# Substitutions in a minibinder for a SMODS and SLOG-associating 2TM effector domain

The target is a SMODS and SLOG-associating 2TM effector domain-containing protein from Oceanospirillales.

Target sequence: MSDKETPARILVHCMIFRRWQLYWFTLHYLAGITAIVAGGLATAAAAESGPVFITGNAWLWGLLSAFLSGVVTFLSPLQKARDYKQAYYLLDTAIVRYQSHLSSASELLNQYEQAKHIVLFGEAKAAAEMADED

Starting minibinder sequence: IDRIERMDDILDKERKLFFILFLILNIAANIIAIAAFSAVQSEIKEAKKSGSSSSSVKKAEKAAKRAFKAMIRLTIKQFRILARIMKEDFRL

Structure prediction before any mutation:
């Protein structure tokens, strides 16, 4: 018989954090690979290599490559994936402690809030904010 | 608890932003993949016009067909991710 049941909301969010880690990871590599291919098309267009629809649209391939590179640079989707991974690990560890009777429900909820803070603000900023709270 | 609810509202906004960006990225990636596939087909046609009938031309044509099928499968998978986000990840 289970000694304690973890609230369903917390279990769902643990799985959501893992899933969203994979989504951001996928966005990062999809955008990066697409930008590389678009840059290759722009280079081919500059060298006047390939069919007319490629060579005639060099501006389009350059624009798409720059946009995708900008998305990767400014949104930092790889860092977002790392934040979700750390939030997942923190929450998973907190759930195990709660189920093993090593922590209270209050500690579980505190860790749940900290995991969401990591997702929203990053590990370093979340740790600093938690340290400043009384 | 009120802090947790505020965080959930911010996360929901971020998930909506991701959905729009992933949709835009999917459209851009498919346009670029079609352009790249067309470029490969054009190079194969030029090789055939120059009288190159070697097995390397046939291998390139077969590889391009396999890549196109893989692109279609990846597009279907990407739309499944978008549908899952729409159905399951908003407001959960």
């Amino acid at each position: 018989m289970s000694d304690k049941e973890t609230p369903a909301r917390i279990l769902v969010h643990c799985m959501i954090f893992r899933r969203w880690q994979l989504y951001w990871f996928t966005l990062h590599y999809l955008a990066g690979i697409t930008a590389i291919v678009a840059g290759g098309l722009a280079t081919a267009a500059a060298a006047e290599s390939g069919p007319v629809f490629i060579t005639g649209n060099a501006w389009l391939w350059g624009l798409l490559s720059a946009f995708l590179s900008g998305v990767v640079t400014f949104l930092s989707p790889l860092q977002k994936a790392r934040d979700y991974k750390q939030a997942y690990y923190l929450l998973d560890t907190a759930i195990v402690r709660y189920q093993s009777h090593l922590s209270s429900a209050s500690e579980l909820l505190n860790q749940y809030e900290q995991a969401k803070h990591i997702v929203l603000f990053g590990e370093a900023k979340a740790a600093a904010e938690m340290a400043d709270e009384d | 608890i009120d802090r947790i609810e505020r965080m959930d509202d911010i996360l929901d906004k971020e998930r909506k932003l991701f959905f729009i960006l992933f949709l835009i990225l999917n459209i851009a990636a498919n346009i670029i993949a079609i352009a790249a596939f067309s470029a490969v087909q054009s190079e194969i046609k030029e090789a055939k016009k120059s009288g190159s009938s070697s097995s390397s031309v046939k291998k390139a044509e077969k590889a391009a067909k396999r890549a196109f099928k893989a692109m279609i499968r990846l597009t279907i998978k990407q739309f499944r991710i978008l549908a899952r986000i729409m159905k399951e990840d908003f407001r959960l």

All structures and effects described here come from computation, and none has been measured by experiment.

## 1. Ala64Leu

Ala64, in the binder's second helix, makes no lasting contact with the target. Next to the starting design, the Ala64Leu variant is predicted to bind better. Leu64 also stays off the target, although binder Ala29 now meets target Thr34. The benefit may be indirect, perhaps through packing within the binder. This design becomes the template, the best so far, on which further substitutions are made.

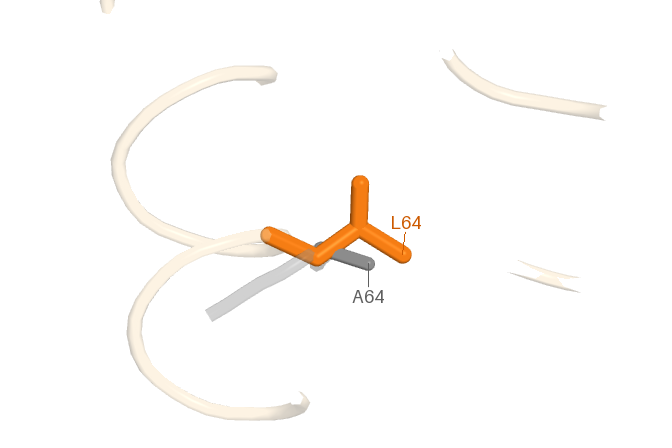
Ala64Leu, with the old side chain gray and the new one orange; target residues, blue in these close-ups, are too distant to appear here. Throughout, dashed lines are the polar contacts of just the one model drawn; the discussion ignores those that don't recur across predictions.

## 2. Glu14Asp

Glu14, in the binder's first helix, forms a salt bridge with target Lys80. The predicted effect of Glu14Asp on binding, judged against the template, is a reduction. No reliable complex emerges. Aspartate keeps the charge but is one methylene shorter, so it may fall short of the lysine. Glu14 stays.

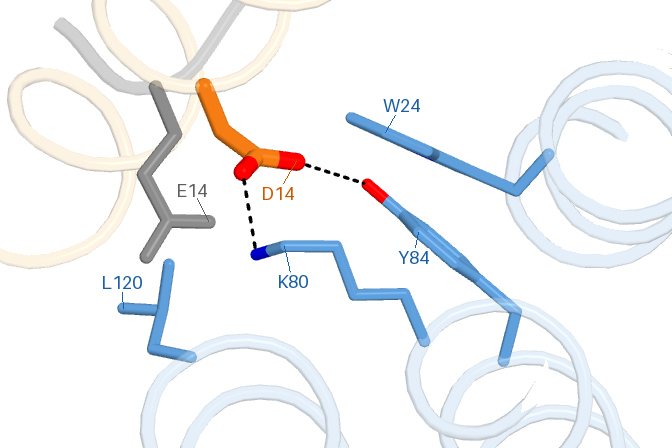
Glu14Asp with target Trp24, Lys80, Tyr84 and Leu120.

## 3. Arg3Asp

Arg3, in the binder's N-terminal loop, forms salt bridges with target Glu113 and Glu133 and a hydrogen bond with His117. With Arg3Asp, predicted binding stays about where it was. Asp3 sits near the same glutamates, now with like charge, while binder Leu25 gains contact with target Leu68. Tolerance of a charge reversal suggests that these salt bridges contribute little. The template is unchanged.

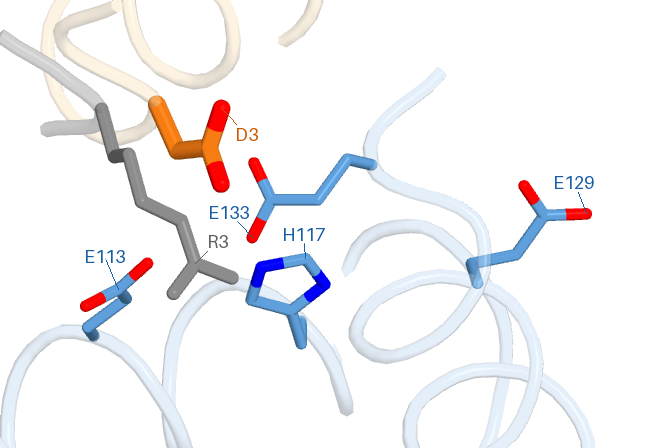
Arg3Asp with target Glu113, His117, Glu129 and Glu133.

## 4. Leu25Ile

Leu25, midway along the binder's first helix, lies against target Leu27, Leu30 and Ala31. By the model's reckoning, the Leu25Ile variant is a stronger binder than the template. Ile25 keeps these partners and adds Leu68, and binder Ile31 meets target Trp61. Branching nearer the backbone may fit this aliphatic patch more closely. Ile25 is carried forward.

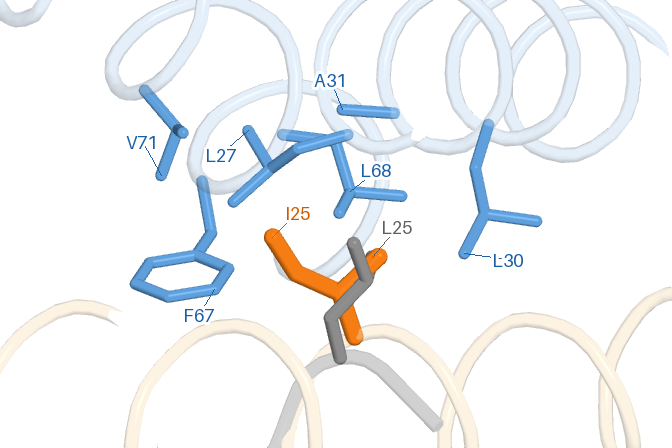
Leu25Ile with target Leu27, Leu30, Ala31, Phe67, Leu68 and Val71.

## 5. Ile76Val

Ile76, in the binder's second helix, has no persistent partner on the target. The Ile76Val variant is expected to bind about as well as the template. Val76 has no partner either, and removing one carbon away from the interface apparently matters little. The template keeps Ile76.

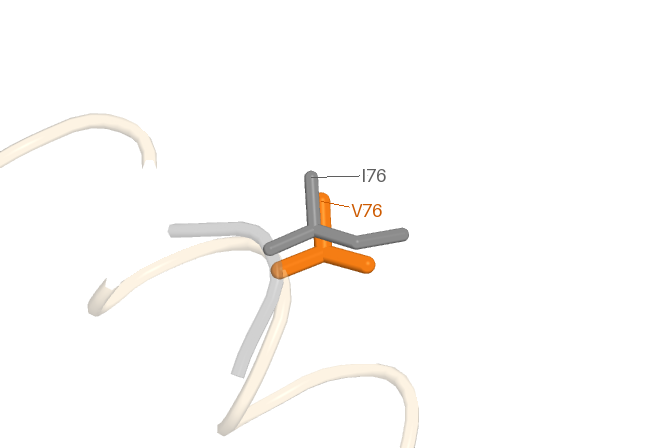
Ile76Val, with no target residue near enough to draw.

## 6. Glu88Ser

Glu88, near the end of the binder's second helix, pairs with the positive charge of target Arg19. After Glu88Ser, the binder shows a predicted loss in affinity relative to the template. Ser88 makes no stable contact, and binder Phe22, Ile31 and Ala35 lose touch with target Leu30, Trp61 and Phe53, respectively. A short, neutral side chain cannot replace the salt bridge, whose loss may loosen the wider fit. Glu88 is retained.

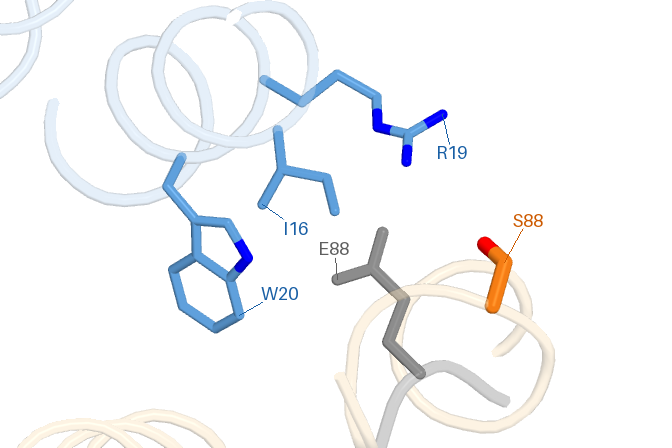
Glu88Ser with target Ile16, Arg19 and Trp20.

## 7. Ile10Ser/Ile25Val

In the binder's first helix, Ile10 rests on target Leu120, and Ile25 on Leu27, Leu30, Ala31 and Leu68. Next to the template, the Ile10Ser/Ile25Val variant is predicted to bind far worse. Its position on the target is uncertain. Both substitutions remove nonpolar surface that covers target leucines, a plausible cause, but their shares cannot be separated. Neither is kept.

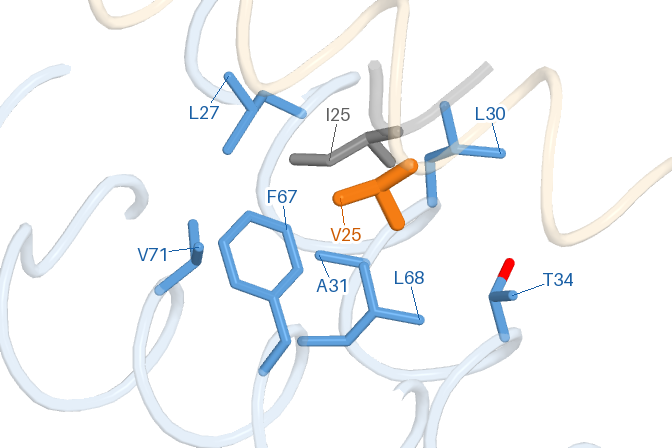
Ile25Val, superposed on the template's pose, with target residues including Leu27, Leu30, Ala31 and Leu68.

## 8. Phe22Val

Phe22, in the binder's first helix, covers target Thr26, Leu27 and Leu30. The computed effect of Phe22Val on binding, judged against the template, is a large reduction. The variant cannot be placed with confidence. Valine probably cannot span the surface that the ring covers, and it is also a poorer helix former. Phe22 stays.

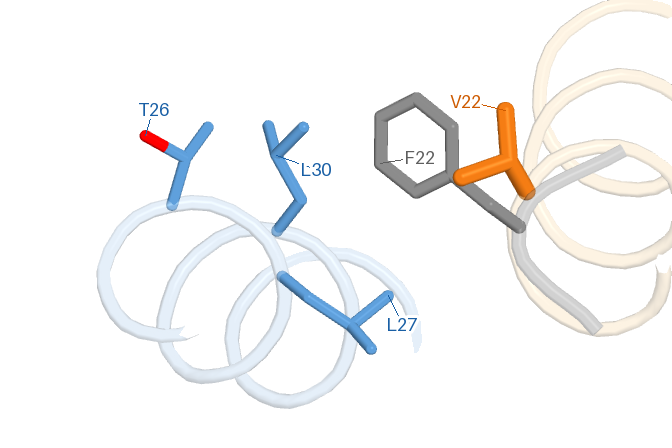
Phe22Val with target Thr26, Leu27 and Leu30.

## 9. Arg84Gln

Arg84, in the binder's second helix, lies against target Arg19, bringing like charges together. With Arg84Gln, modelled binding holds roughly steady. Gln84 keeps the contact without the charge, while binder Ala35 loses target Phe53. Any repulsion between the arginines seems to cost little, perhaps because water screens it. The substitution is not adopted.

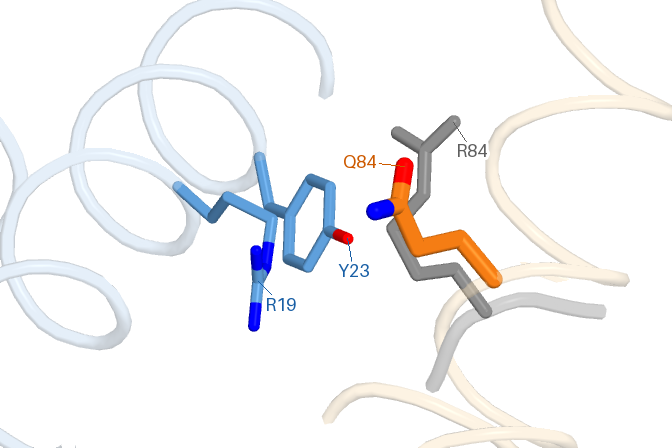
Arg84Gln with target Arg19 and Tyr23.

## 10. Ile4Leu/Met7Leu/Ile10Lys

These positions share one face at the start of the binder's first helix. Ile4 touches target Tyr112; Met7 touches Glu113, Lys116, His117 and Leu120; and Ile10 touches Leu120. By the model's reckoning, the Ile4Leu/Met7Leu/Ile10Lys variant is a stronger binder than the template.

Leu4 adds target Glu113, which binder Arg3 also leans against, while Leu7 gives it up and keeps methionine's other partners. Lys10 still meets Leu120, presumably through its aliphatic stem. Leucine and lysine both favor helices more than isoleucine does, which may help, but no single substitution can be credited. All three enter the template.

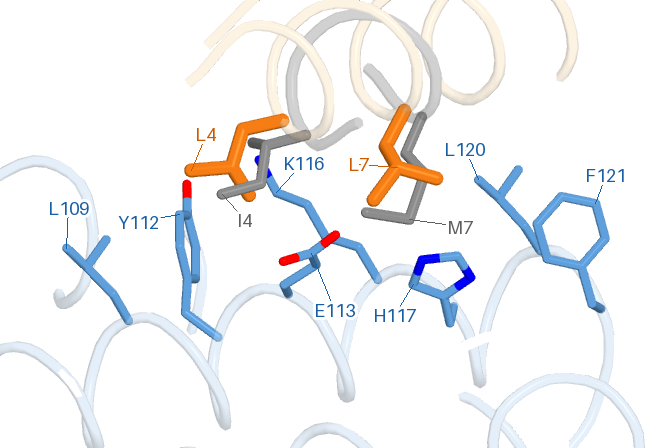
Ile4Leu and Met7Leu with target residues including Tyr112, Glu113, Lys116, His117 and Leu120.

## 11. Arg3Asn/Ala33Tyr

Binder Arg3 lies against target Glu113 and forms salt bridges with it and Glu133, whereas Ala33, in the first helix, has no regular target contact. The Arg3Asn/Ala33Tyr variant is predicted to bind more avidly than the template.

Tyr33 lies against target Thr34 and Val37 and hydrogen-bonds to Thr34, including its backbone. Asn3 moves to target Leu120, and the neighboring residues shift: binder Leu4 trades target Tyr112 and Glu113 for Arg9, Leu7 trades His117 for His13, and Arg6 reaches Leu120. Tyrosine's combination of a ring and a hydroxyl is an attractive explanation, though the pair is only tested together. Both are carried forward.

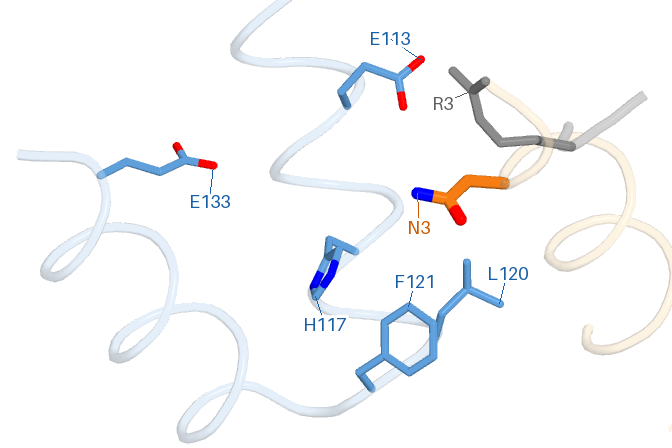
Arg3Asn with target Glu113, His117, Leu120, Phe121 and Glu133.

## 12. Leu4Phe/Ile32Asn

In the binder's first helix, Leu4 touches target Arg9, and Ile32 nestles among Thr34, Val37, Ala38, Trp61 and Leu64. After Leu4Phe/Ile32Asn, the binder shows a large predicted loss in affinity relative to the template.

Phe4 still touches Arg9. Asn32 hydrogen-bonds to the Thr34 backbone and reaches Leu41, but leaves Trp61 and Leu64. Binder Tyr33 no longer rests against target Thr34, nor binder Phe90 against Ile16 and Trp20. Placing an amide in a largely nonpolar site is the likelier cause, although Phe4 may contribute. The template stands.

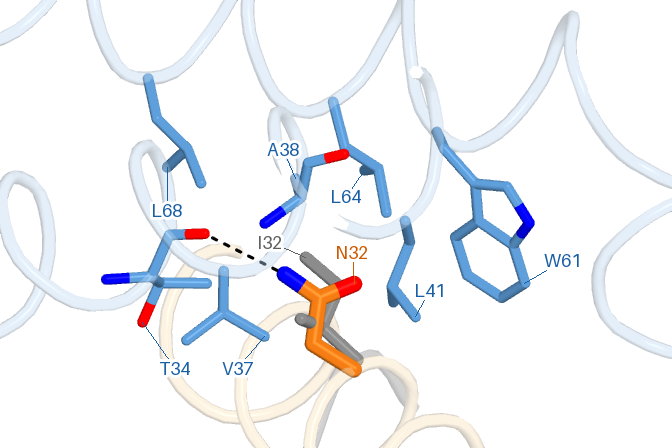
Ile32Asn with target residues including Thr34, Val37, Ala38, Leu41, Trp61 and Leu64.

## 13. Leu82Ile/Ile85Gly

In the binder's second helix, Leu82 has no consistent target contact and Ile85 sits against target Tyr23. Next to the template, the Leu82Ile/Ile85Gly variant is predicted to bind better.

Gly85 only grazes Tyr23, while Ile82 now engages Tyr23 and Thr26. Removing the side chain at 85 may let the helix settle closer, though neither substitution is tested alone. At the binder's other end, Leu4 returns from target Arg9 to Tyr112 and Glu113, Leu7 regains His117, and Asn3 and Arg6 leave Leu120. This design becomes the template.

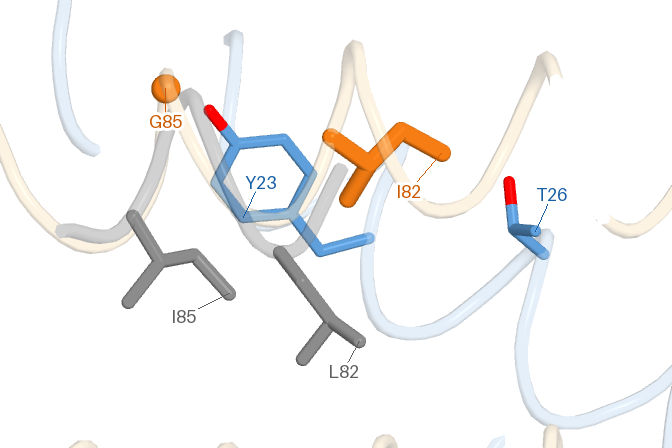
Leu82Ile and Ile85Gly with target Tyr23 and Thr26, the earlier binder superposed on the new pose.

## 14. Asp8Arg/Ile24Met

In the binder's first helix, Asp8 forms a salt bridge with target Lys116, and Ile24 contacts Phe67. The predicted effect of Asp8Arg/Ile24Met on binding, judged against the template, is a steep reduction. No dependable binding mode is found. Arginine would put positive charge beside the lysine, and flexible methionine may fit Phe67 less well; either could be responsible. Both are discarded.

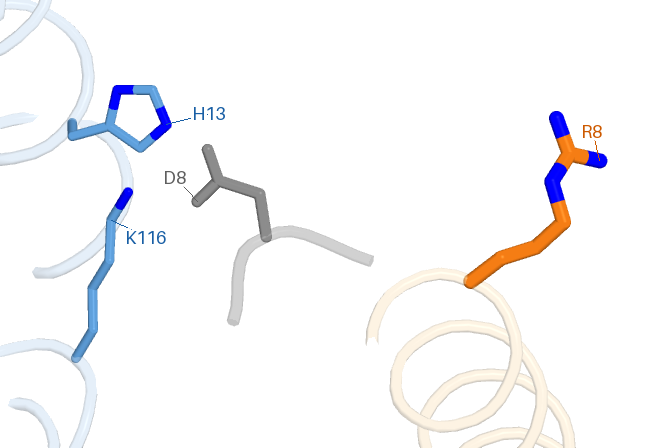
Asp8Arg, superposed on the template's pose, with target His13 and Lys116.

## 15. Glu14Thr

Binder Glu14 still forms its salt bridge with target Lys80. With Glu14Thr, predicted binding goes down sharply. The arrangement of the complex is left unresolved. Threonine lacks both charge and reach, and together with the aspartate result this suggests that the site needs a carboxylate on a long side chain. Glu14 remains.

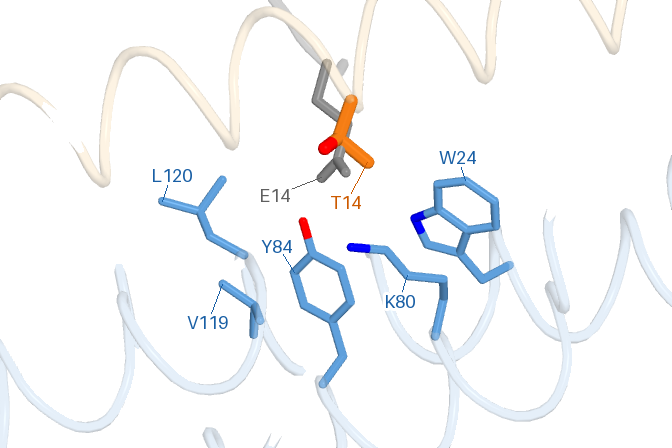
Glu14Thr, superposed on the template's pose, with target residues including Trp24, Lys80 and Tyr84.

## 16. Ala36Val/Glu43Lys

Late in the binder's first helix, Ala36 brushes target Val37 and Leu41, and Glu43 skims the target loop at Ser49 and Gly50. By the model's reckoning, the Ala36Val/Glu43Lys variant is a much weaker binder than the template.

Val36 presses against Leu41, and Lys43 finds no steady partner. Binder Tyr33 loses its packing against target Thr34, while binder Leu92 reaches target Val12. Valine may crowd the interface, or the charge reversal may unsettle the binder, but the contacts do not clearly explain so large a loss. The template is unchanged.

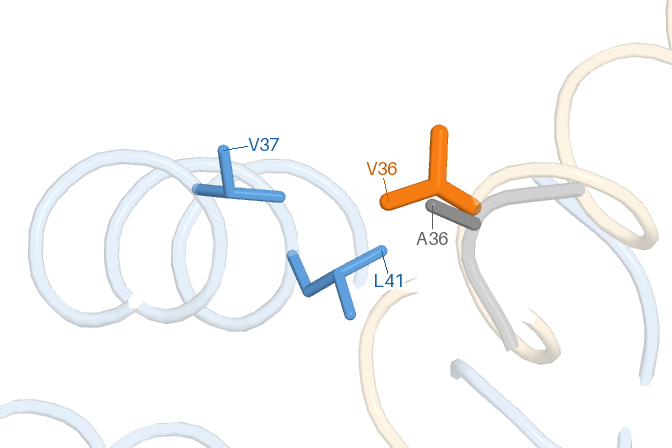
Ala36Val with target Val37 and Leu41.

## 17. Glu14Leu/Tyr33Phe/Gly85Lys

Binder Glu14 pairs with target Lys80, Tyr33 hydrogen-bonds to Thr34 and lies against it and Val37, and Gly85 lightly touches Tyr23. The Glu14Leu/Tyr33Phe/Gly85Lys variant is expected to bind far less avidly than the template. The model gives no trustworthy placement. Losing Glu14 could suffice, given the single substitutions there, so the cost of removing the hydroxyl at 33 or adding bulk at 85 is unknown. None is kept.

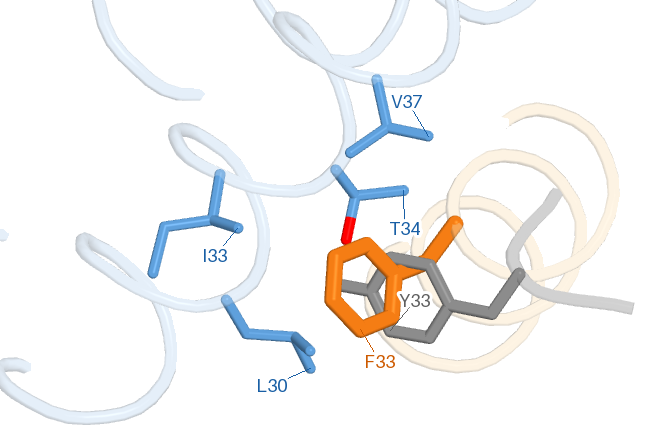
Tyr33Phe, superposed on the template's pose, with target Leu30, Ile33, Thr34 and Val37.

## 18. Arg15Val

Arg15, in the binder's first helix, lies against target Trp20. After Arg15Val, the binder shows a large computed loss in affinity relative to the template. No convincing complex forms in the model. Arginine can lay its long stem and cationic tip across an indole ring, an interaction that short, branched valine probably cannot replace. Arg15 stays.

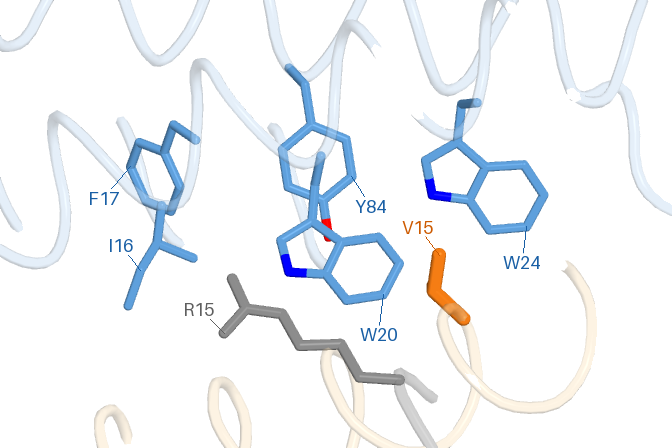
Arg15Val with target Ile16, Phe17, Trp20, Trp24 and Tyr84.

## 19. Leu7Phe/Phe18Leu

In the binder's first helix, Leu7 contacts target Lys116, His117 and Leu120, while Phe18 sits among Trp20, Tyr23, Trp24 and Leu27. Next to the template, the Leu7Phe/Phe18Leu variant is predicted to bind far worse. Its orientation on the target is unclear. Leucine at 18 may underfill the aromatic cluster, and phenylalanine at 7 may be too bulky; this design cannot distinguish the two. Neither is adopted.

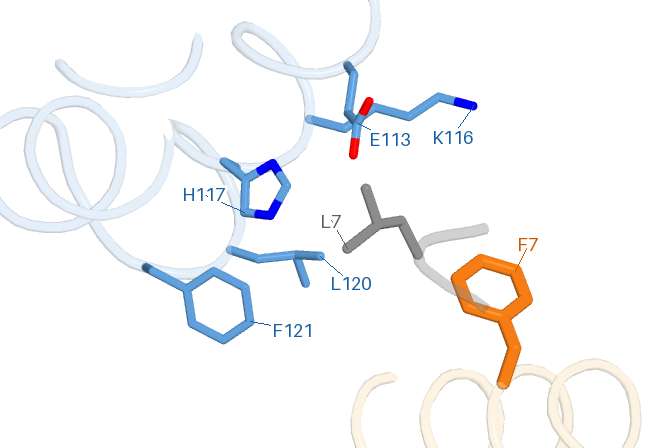
Leu7Phe, superposed on the template's pose, with target Glu113, Lys116, His117, Leu120 and Phe121.

## The resulting binder

The best design overall is design 13, which carries Arg3Asn/Ile4Leu/Met7Leu/Ile10Lys/Leu25Ile/Ala33Tyr/Ala64Leu/Leu82Ile/Ile85Gly. It is predicted to bind far better than the starting design, with a confidently modelled interface.

Final sequence: IDNLERLDDKLDKERKLFFILFLIINIAANIIYIAAFSAVQSEIKEAKKSGSSSSSVKKAEKALKRAFKAMIRLTIKQFRIIARGMKEDFRL

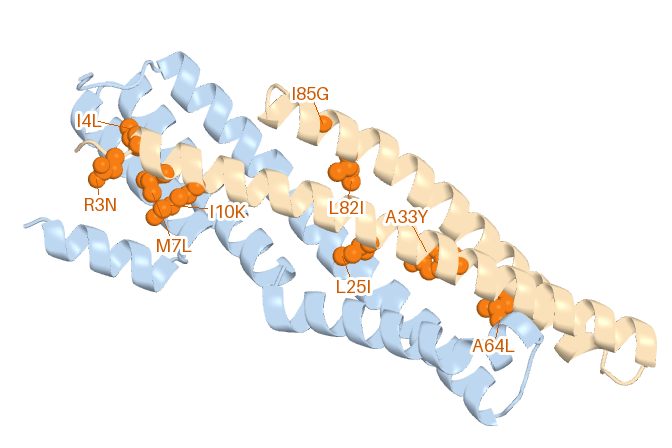
The final complex, with the target pale blue, the binder pale orange and the side chains that differ from the start as orange spheres.

## What the predictions favor

The predictions favor a long first helix that presents mostly nonpolar side chains to the target's helices. Binder Leu4, Leu7, Lys10 and Leu11 cover the target stretch from Tyr112 to Leu120, and Phe18 occupies the cluster of Trp20, Tyr23 and Trp24. Binder Ile25 is preferred to leucine against target Leu27, Leu30 and Leu68. Binder Ile32 lies between target Val37 and Trp61, with Tyr33 hydrogen-bonded to target Thr34. Phenylalanine is preferred to valine at binder position 22, although it is not among the final model's steady contacts.

The best-supported charged residues on the binder are Glu14, which reaches target Lys80, and Arg15, which rests on Trp20. Binder Asp8 pairs with target Lys116. Glutamate is also favored over serine at binder position 88, though the final model pairs target Arg19 with binder Asp89. In the second helix, the combination of Ile82 and Gly85 suits target Tyr23, and Leu64 appears to help without touching the target.

The predictions argue against shortening or neutralizing Glu14 and against valine at binder positions 15 and 22. With less certainty, because these substitutions are tested in combination, they disfavor a polar residue at 32, positive charge at 8, smaller side chains at 18 and 25, and extra bulk at 7 and 36. Binder positions 3, 76 and 84 tolerate the substitutions tried, so a salt bridge or a like-charge contact in a model need not matter much to predicted affinity.